Q: The target is cytochrome c5: AASAGGGARSADDIIAKHCNACHGAGVLGAPKIGDTAAWKERADHQGGLDGILAKAISGINAMPPKGTCADCSDDELREAIQKMSGL
The starting design is a 65-residue minibinder: QRFRLKNEVQRDDVRTVLTSIRWILRREGSISERALDEFFSALDSILSDYDRRVFRRRVDEILRQ

The two are predicted to dock like this:
């Protein structure tokens, strides 16, 4: 992530720092990185990618608000979710 | 993708899990042994023996509060 300049934060960096601990292993039902079918099922129940994003921002179940990335923008979180989900 | 120190990644993963445990405790008042087992299992294969002991001690401290 650091080879990206000091400005924009990449989805890969956000995922590595904030998402992988739970979404890498599927902790407590978290849809796994790359498991597009699980993410699509979640999207179907939560109102699409926008719904998944809204729940990520507010926090849901075992997932804290913004996955612990308090300074991530909505667009940064959306890109991270898209990268993890393949949606 | 950029070079990142293994210790920094392990610290980020531990921080995220500890924050999630605190979040659950704040909302629910308690956390099940099943949930704790899942968190420990998620980190067990990637943490050193030393970091695993530190993590366990940190969780115990949170649960005793």
């Amino acid at each position: 992530a650091a080879s990206a300049g000091g400005g924009a934060r990449s989805a890969d960096d956000i995922i590595a720092k904030h998402c992988n601990a739970c979404h890498g292993a599927g902790v407590l039902g978290a849809p796994k990185i790359g498991d597009t079918a699980a993410w699509k099922e979640r999207a179907d129940h939560q109102g699409g990618l926008d719904g998944i994003l809204a729940k990520a921002i507010s926090g849901i179940n075992a997932m804290p608000p913004k996955g612990t990335c308090a300074d991530c923008s909505d667009d940064e979180l959306r890109e991270a979710i898209q990268k993890m989900s393949g949606l | 993708q950029r070079f990142r120190l293994k210790n920094e990644v392990q610290r980020d993963d531990v921080r995220t899990v500890l924050t999630s445990i605190r979040w659950i405790l704040r909302r629910e008042g308690s956390i099940s042994e099943r949930a704790l087992d899942e968190f420990f299992s998620a980190l067990d294969s990637i943490l050193s023996d030393y970091d695993r002991r530190v993590f366990r001690r940190r969780v115990d401290e949170i649960l005793r509060q």
How does it sit on the target?

A: On the binder's first helix, Asp12, Asp13 and Thr16 meet target Lys17 and Ala21, while Thr19, Ser20, Trp23, Ile24 and Arg27 face the target loop from Gly59 to Thr68. On its second helix, Ala35, Glu38 and Phe39 gather around target Leu28. All structures and outcomes here are computed predictions, unverified by measurement.

Q: If we make Q1R+R27Q, do we lose affinity?

A: No, predicted affinity is kept. Binder position 1 has no stable contact either way, and Gln27 gives up arginine's packing and backbone hydrogen bond with target Asn61. The start remains the running best.

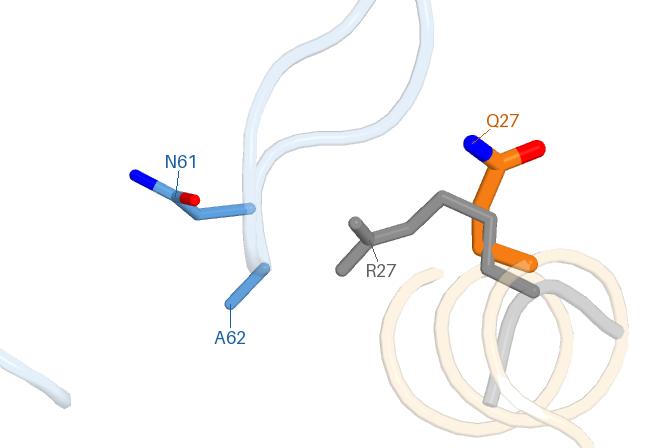
R27Q near target Asn61 and Ala62, with the old side chain gray, the new one orange and target residues blue. Throughout, dashed lines are the polar contacts of just the one model drawn; the text counts only contacts that most of the models share.

Q: Tell me if R27A compromises binding.

A: No, predicted binding is intact. Alanine also lets go of target Asn61, so that contact appears dispensable. With no gain, the mutation is not kept.

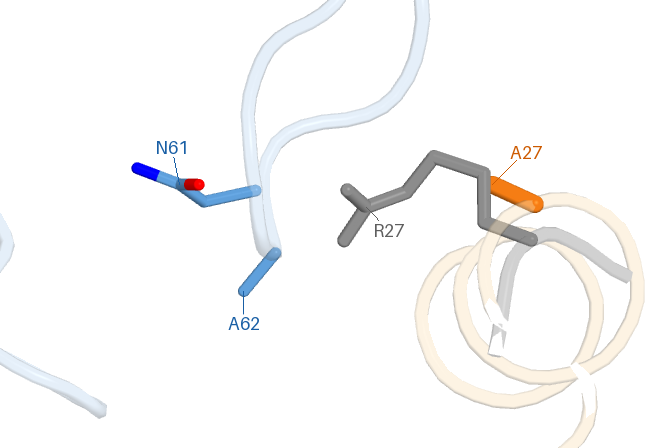
R27A near target Asn61 and Ala62.

Q: Does D13V+F39T sacrifice binding strength?

A: Yes, predicted strength is sacrificed. Binder Asp13 originally rests on target Ala21, and binder Phe39 on target Val27 and Leu28. The variant cannot be placed reliably. Losing the ring over that hydrophobic patch may hurt, but neither mutation is isolated.

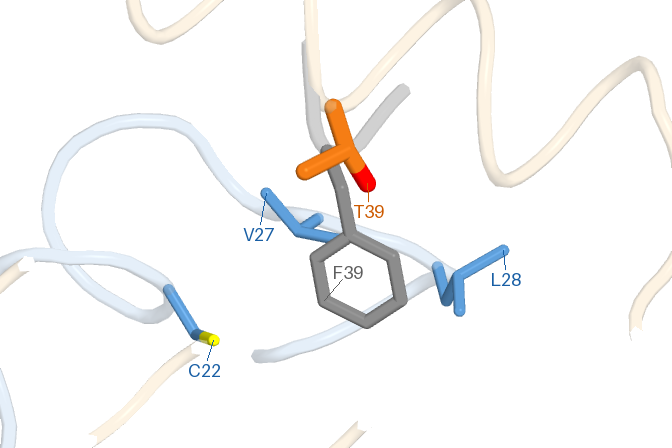
F39T laid onto the earlier pose, with target Cys22, Val27 and Leu28.

Q: Will the target be bound less tightly after D12E+T16H?

A: Yes, less tightly in the prediction. Binder Asp12 and Thr16 both engage target Lys17 beforehand, and the new arrangement is uncertain. Histidine may be too bulky here, though the longer glutamate could also matter.

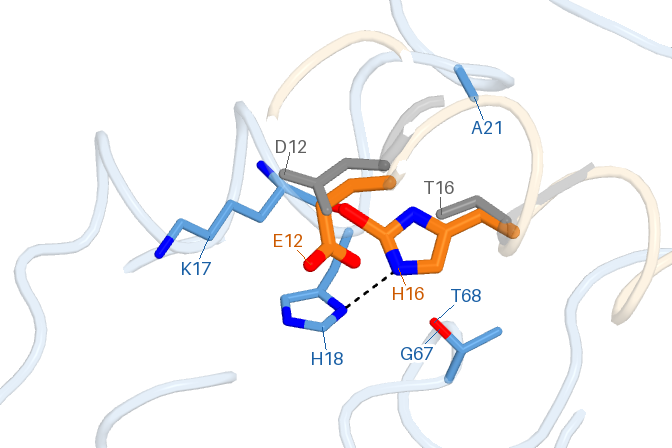
D12E+T16H near target Lys17, His18, Ala21 and Thr68.

Q: Could you say whether the binder attaches better after A35V+E38F+F39L?

A: No, it is predicted to attach less well. All the original residues touch target Leu28, and phenylalanine cannot reproduce glutamate's hydrogen bond to its backbone. Without a dependable structure, the cause stays open.

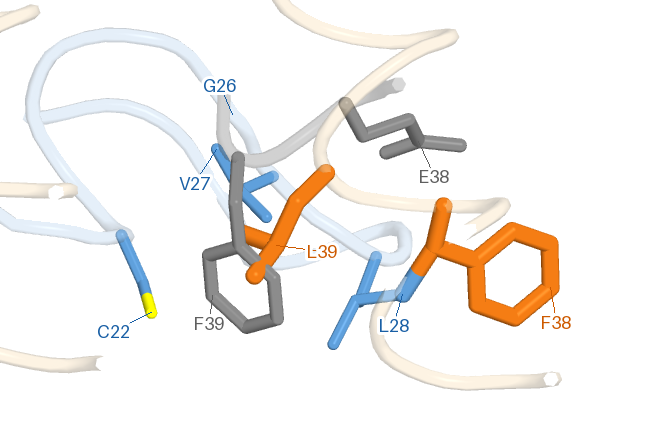
E38F+F39L near target Val27 and Leu28.

Q: If we make Q1F, do we lose affinity?

A: No, computed affinity holds. Neither side chain settles against the target. Elsewhere, binder Arg15 gains a hydrogen bond to the backbone of target Lys17, without evident benefit, and the running best stands.

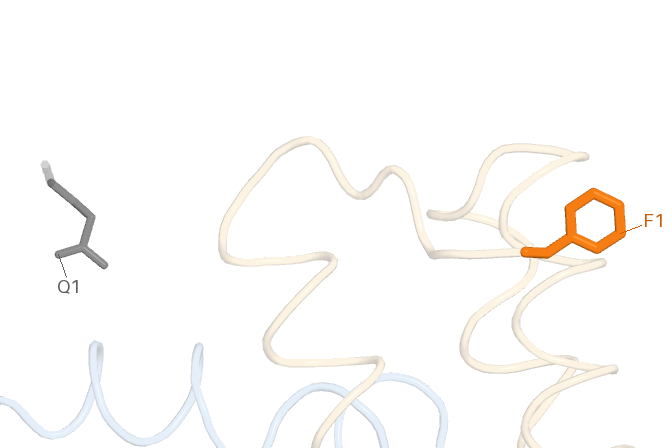
Q1F, with the old binder laid onto the new pose and no target residue close enough to draw.

Q: Tell me if S20Y compromises binding.

A: Yes, modelled binding is compromised. The binder's small Ser20 lies against target Pro64, and with tyrosine no clear binding mode emerges. There is probably too little room for the ring.

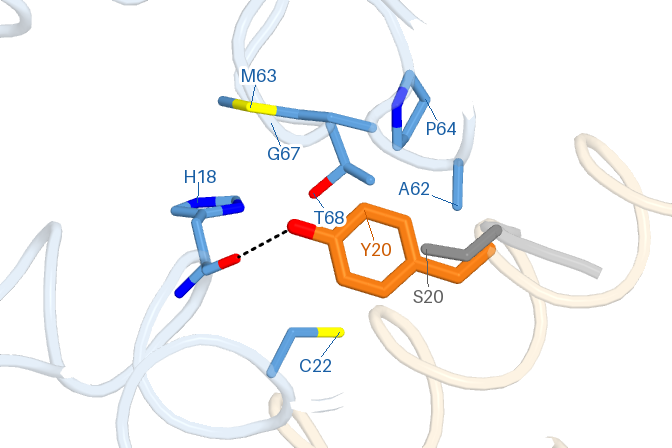
S20Y near target Ala62, Met63 and Pro64.

Q: Does Q1A+R4H sacrifice binding strength?

A: No, expected strength is preserved. Both positions lie in a binder loop with no lasting target contact before or after. The start is still the running best.

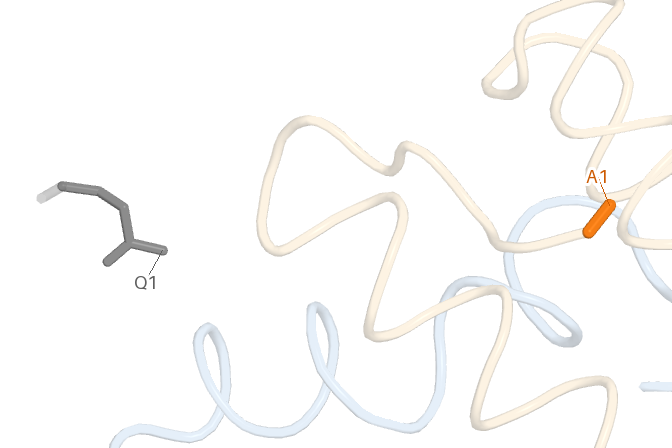
Q1A, with the old binder laid onto the new pose and no target residue nearby.

Q: Will the target be bound less tightly after T16V?

A: No, it is predicted to be bound more tightly, making this the running best. Binder Thr16 touches target Ala21 and hydrogen-bonds to the Lys17 backbone. Valine, similar in size but nonpolar, drops that bond and nestles against target His18, Ala21 and Thr68, suggesting that the site prefers hydrophobic packing. Binder Asp12 also gains a salt bridge to target Lys17, and binder Arg15 gains hydrogen bonds to target Thr68 and the Lys17 backbone.

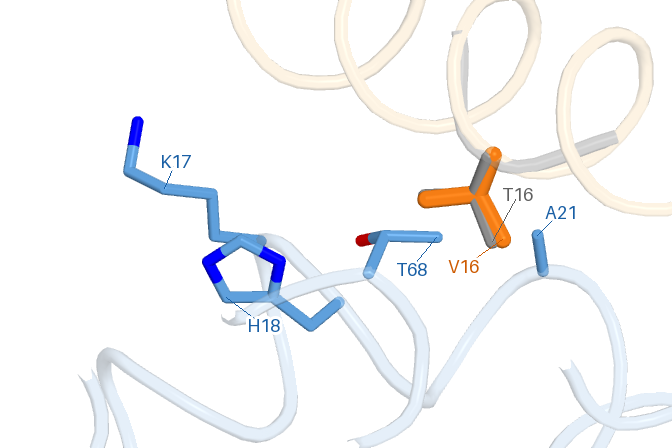
T16V near target Lys17, His18, Ala21 and Thr68.

Q: Could you say whether the binder attaches better after I24Q+A35E+E38R?

A: No, predicted attachment is far worse. In the running best, binder Ile24 touches target Ala62, and binder Ala35 and Glu38 touch target Leu28. The variant's placement is unresolved. Added polarity may suit these nonpolar partners poorly, and the charge reversal could contribute.

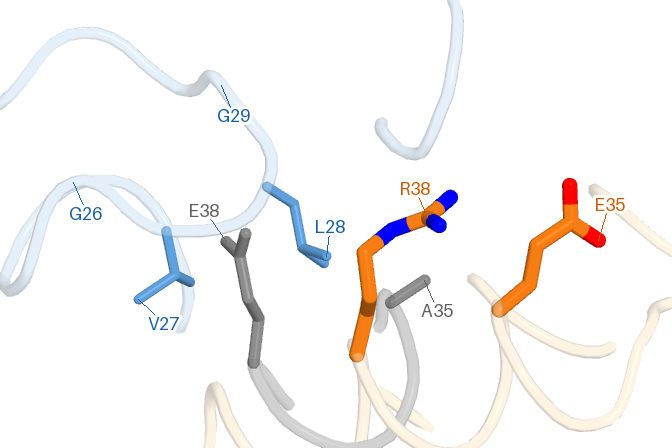
A35E+E38R near target Val27, Leu28 and Gly29.

Q: If we make D12H+V16T+L25V, do we lose affinity?

A: Yes, predicted affinity falls. Binder His12 still touches target Lys17 but loses the salt bridge, Thr16 returns to its original contacts, and position 25 stays off the interface. Binder Arg15 also loses its hydrogen bonds, and Trp23 its contact with target Ala62. Undoing the helpful valine plausibly explains part of the drop.

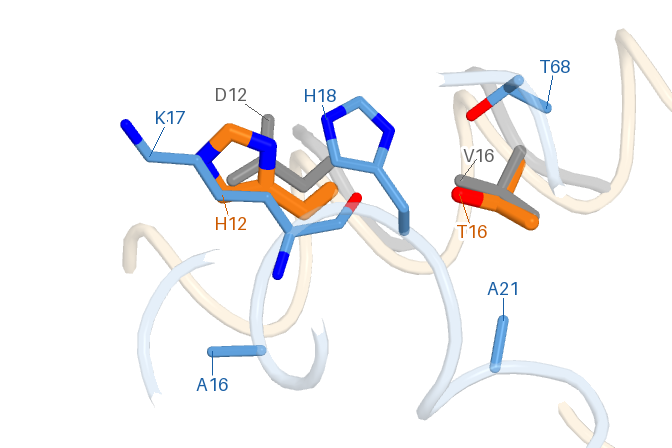
D12H+V16T near target Lys17, His18, Ala21 and Thr68.

Q: Tell me if D12P+R15M+E38H compromises binding.

A: Yes, computed binding suffers. The replaced side chains make polar links to target Lys17, Thr68 and Leu28, and their successors cannot be located with confidence. Proline may also disturb the binder's first helix.

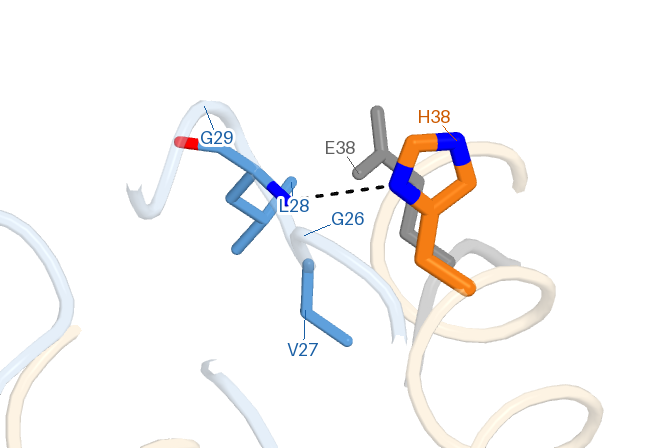
E38H near target Gly26, Val27, Leu28 and Gly29.

Q: Does D12W+D13Q+T19A sacrifice binding strength?

A: No, predicted strength improves, and all three join T16V in the running best. Binder Trp12 trades the salt bridge for a broad ring against target Lys17 and His18. Binder Gln13 keeps target Ala21 and hydrogen-bonds to the Ala16 backbone, while the smaller binder Ala19 keeps target Pro64 but leaves Thr68.

Elsewhere, binder Val9 reaches target Ala16 and Lys17, and binder Ser20 bonds to the backbone of target Ala62. Binder Arg15 loses its hydrogen bonds, and Val16 its contact with target Ala21. No single mutation can take the credit.

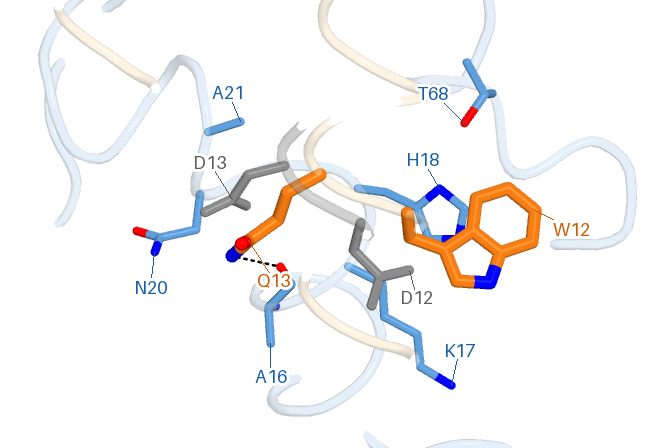
D12W+D13Q near target Ala16, Lys17, His18 and Ala21.

Q: Will the target be bound less tightly after A35I?

A: Yes, less tightly as modelled. Both side chains touch target Leu28, so the contacts alone do not explain the loss. The branched isoleucine may crowd a spot that alanine already fills.

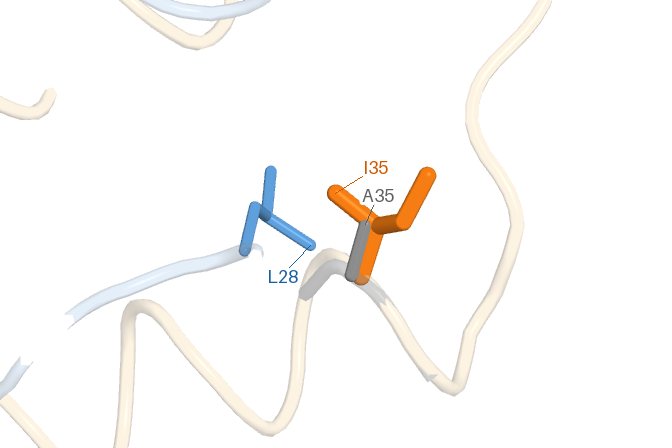
A35I beside target Leu28.

Q: Could you say whether the binder attaches better after Q13N+I24E+E38I?

A: No, it is expected to attach less well. Binder Asn13 adds a hydrogen bond to the backbone of target Lys17, but binder Glu24 only grazes target Asn61 and Ala62. Binder Ile38 meets target Val27 and Leu28 without glutamate's hydrogen bond. New packing elsewhere, including binder Phe39 on target Ala62, apparently fails to compensate.

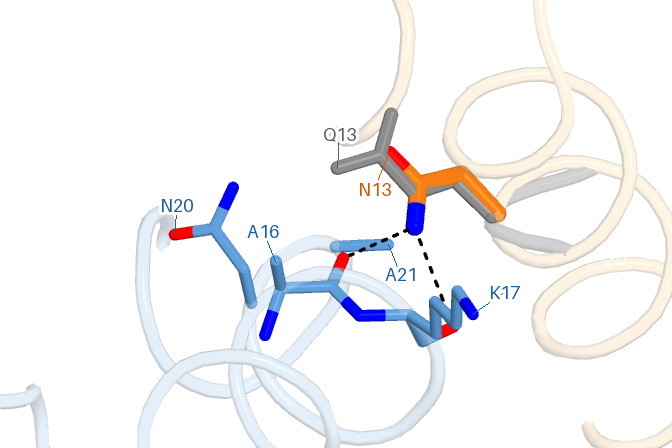
Q13N near target Ala16, Lys17, Asn20 and Ala21.

Q: If we make I24L+R56A, do we lose affinity?

A: No, we gain predicted affinity, and both enter the running best. Binder Leu24 touches target Ala62 as isoleucine does, and position 56, on the binder's third helix, has no consistent target contact either way. Leucine may fit better, but the contacts do not explain the gain or separate the mutations.

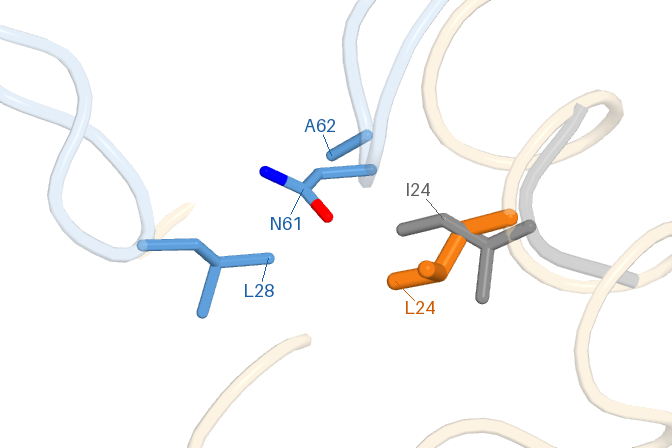
I24L near target Leu28, Asn61 and Ala62.

Q: Tell me if E38M compromises binding.

A: Yes, predicted binding is compromised. Methionine lies against target Val27 and Leu28 but forfeits the hydrogen bond to the Leu28 backbone. That bond seems worth more than extra hydrophobic contact, consistent with every other design that replaces binder Glu38.

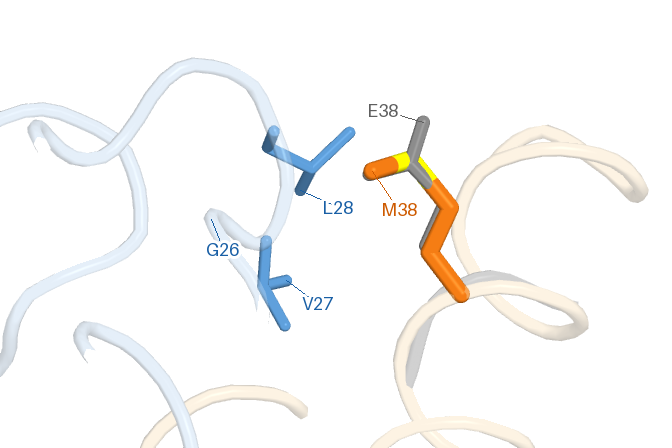
E38M near target Gly26, Val27 and Leu28.

Q: Which design is best overall?

A: The one carrying D12W+D13Q+T16V+T19A+I24L+R56A: QRFRLKNEVQRWQVRVVLASIRWLLRREGSISERALDEFFSALDSILSDYDRRVFARRVDEILRQ
It is predicted to bind far better than the start, with a confidently modelled interface.

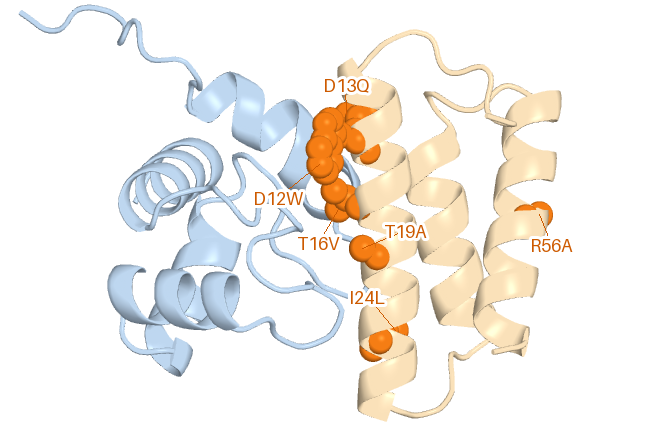
The final complex, with the target pale blue, the binder pale orange and side chains that differ from the start as orange spheres.

Q: What does this target want from a binder?

A: Around target Ala16 to Ala21, the predictions favor a compact nonpolar valine at binder position 16, the only gain traced to a single mutation. They also favor the binder's aromatic Trp12, hydrogen-bonding Gln13 and small Ala19 as a set. In the final design, binder Glu8 supplies a salt bridge to target Lys17.

Along target Gly59 to Pro65, they favor a small binder Ser20 and a hydrophobic Leu24. Binder Trp23 spans this loop and hydrogen-bonds to its backbone, though no design tests replacing it. Around target Leu28, they favor the binder's small Ala35, hydrogen-bonding Glu38 and probably aromatic Phe39.

They disfavor bulk at binder positions 20 and 35, and a hydrophobic substitute for Glu38. Polar residues at position 24 also look best avoided, though that evidence comes only from combined mutations.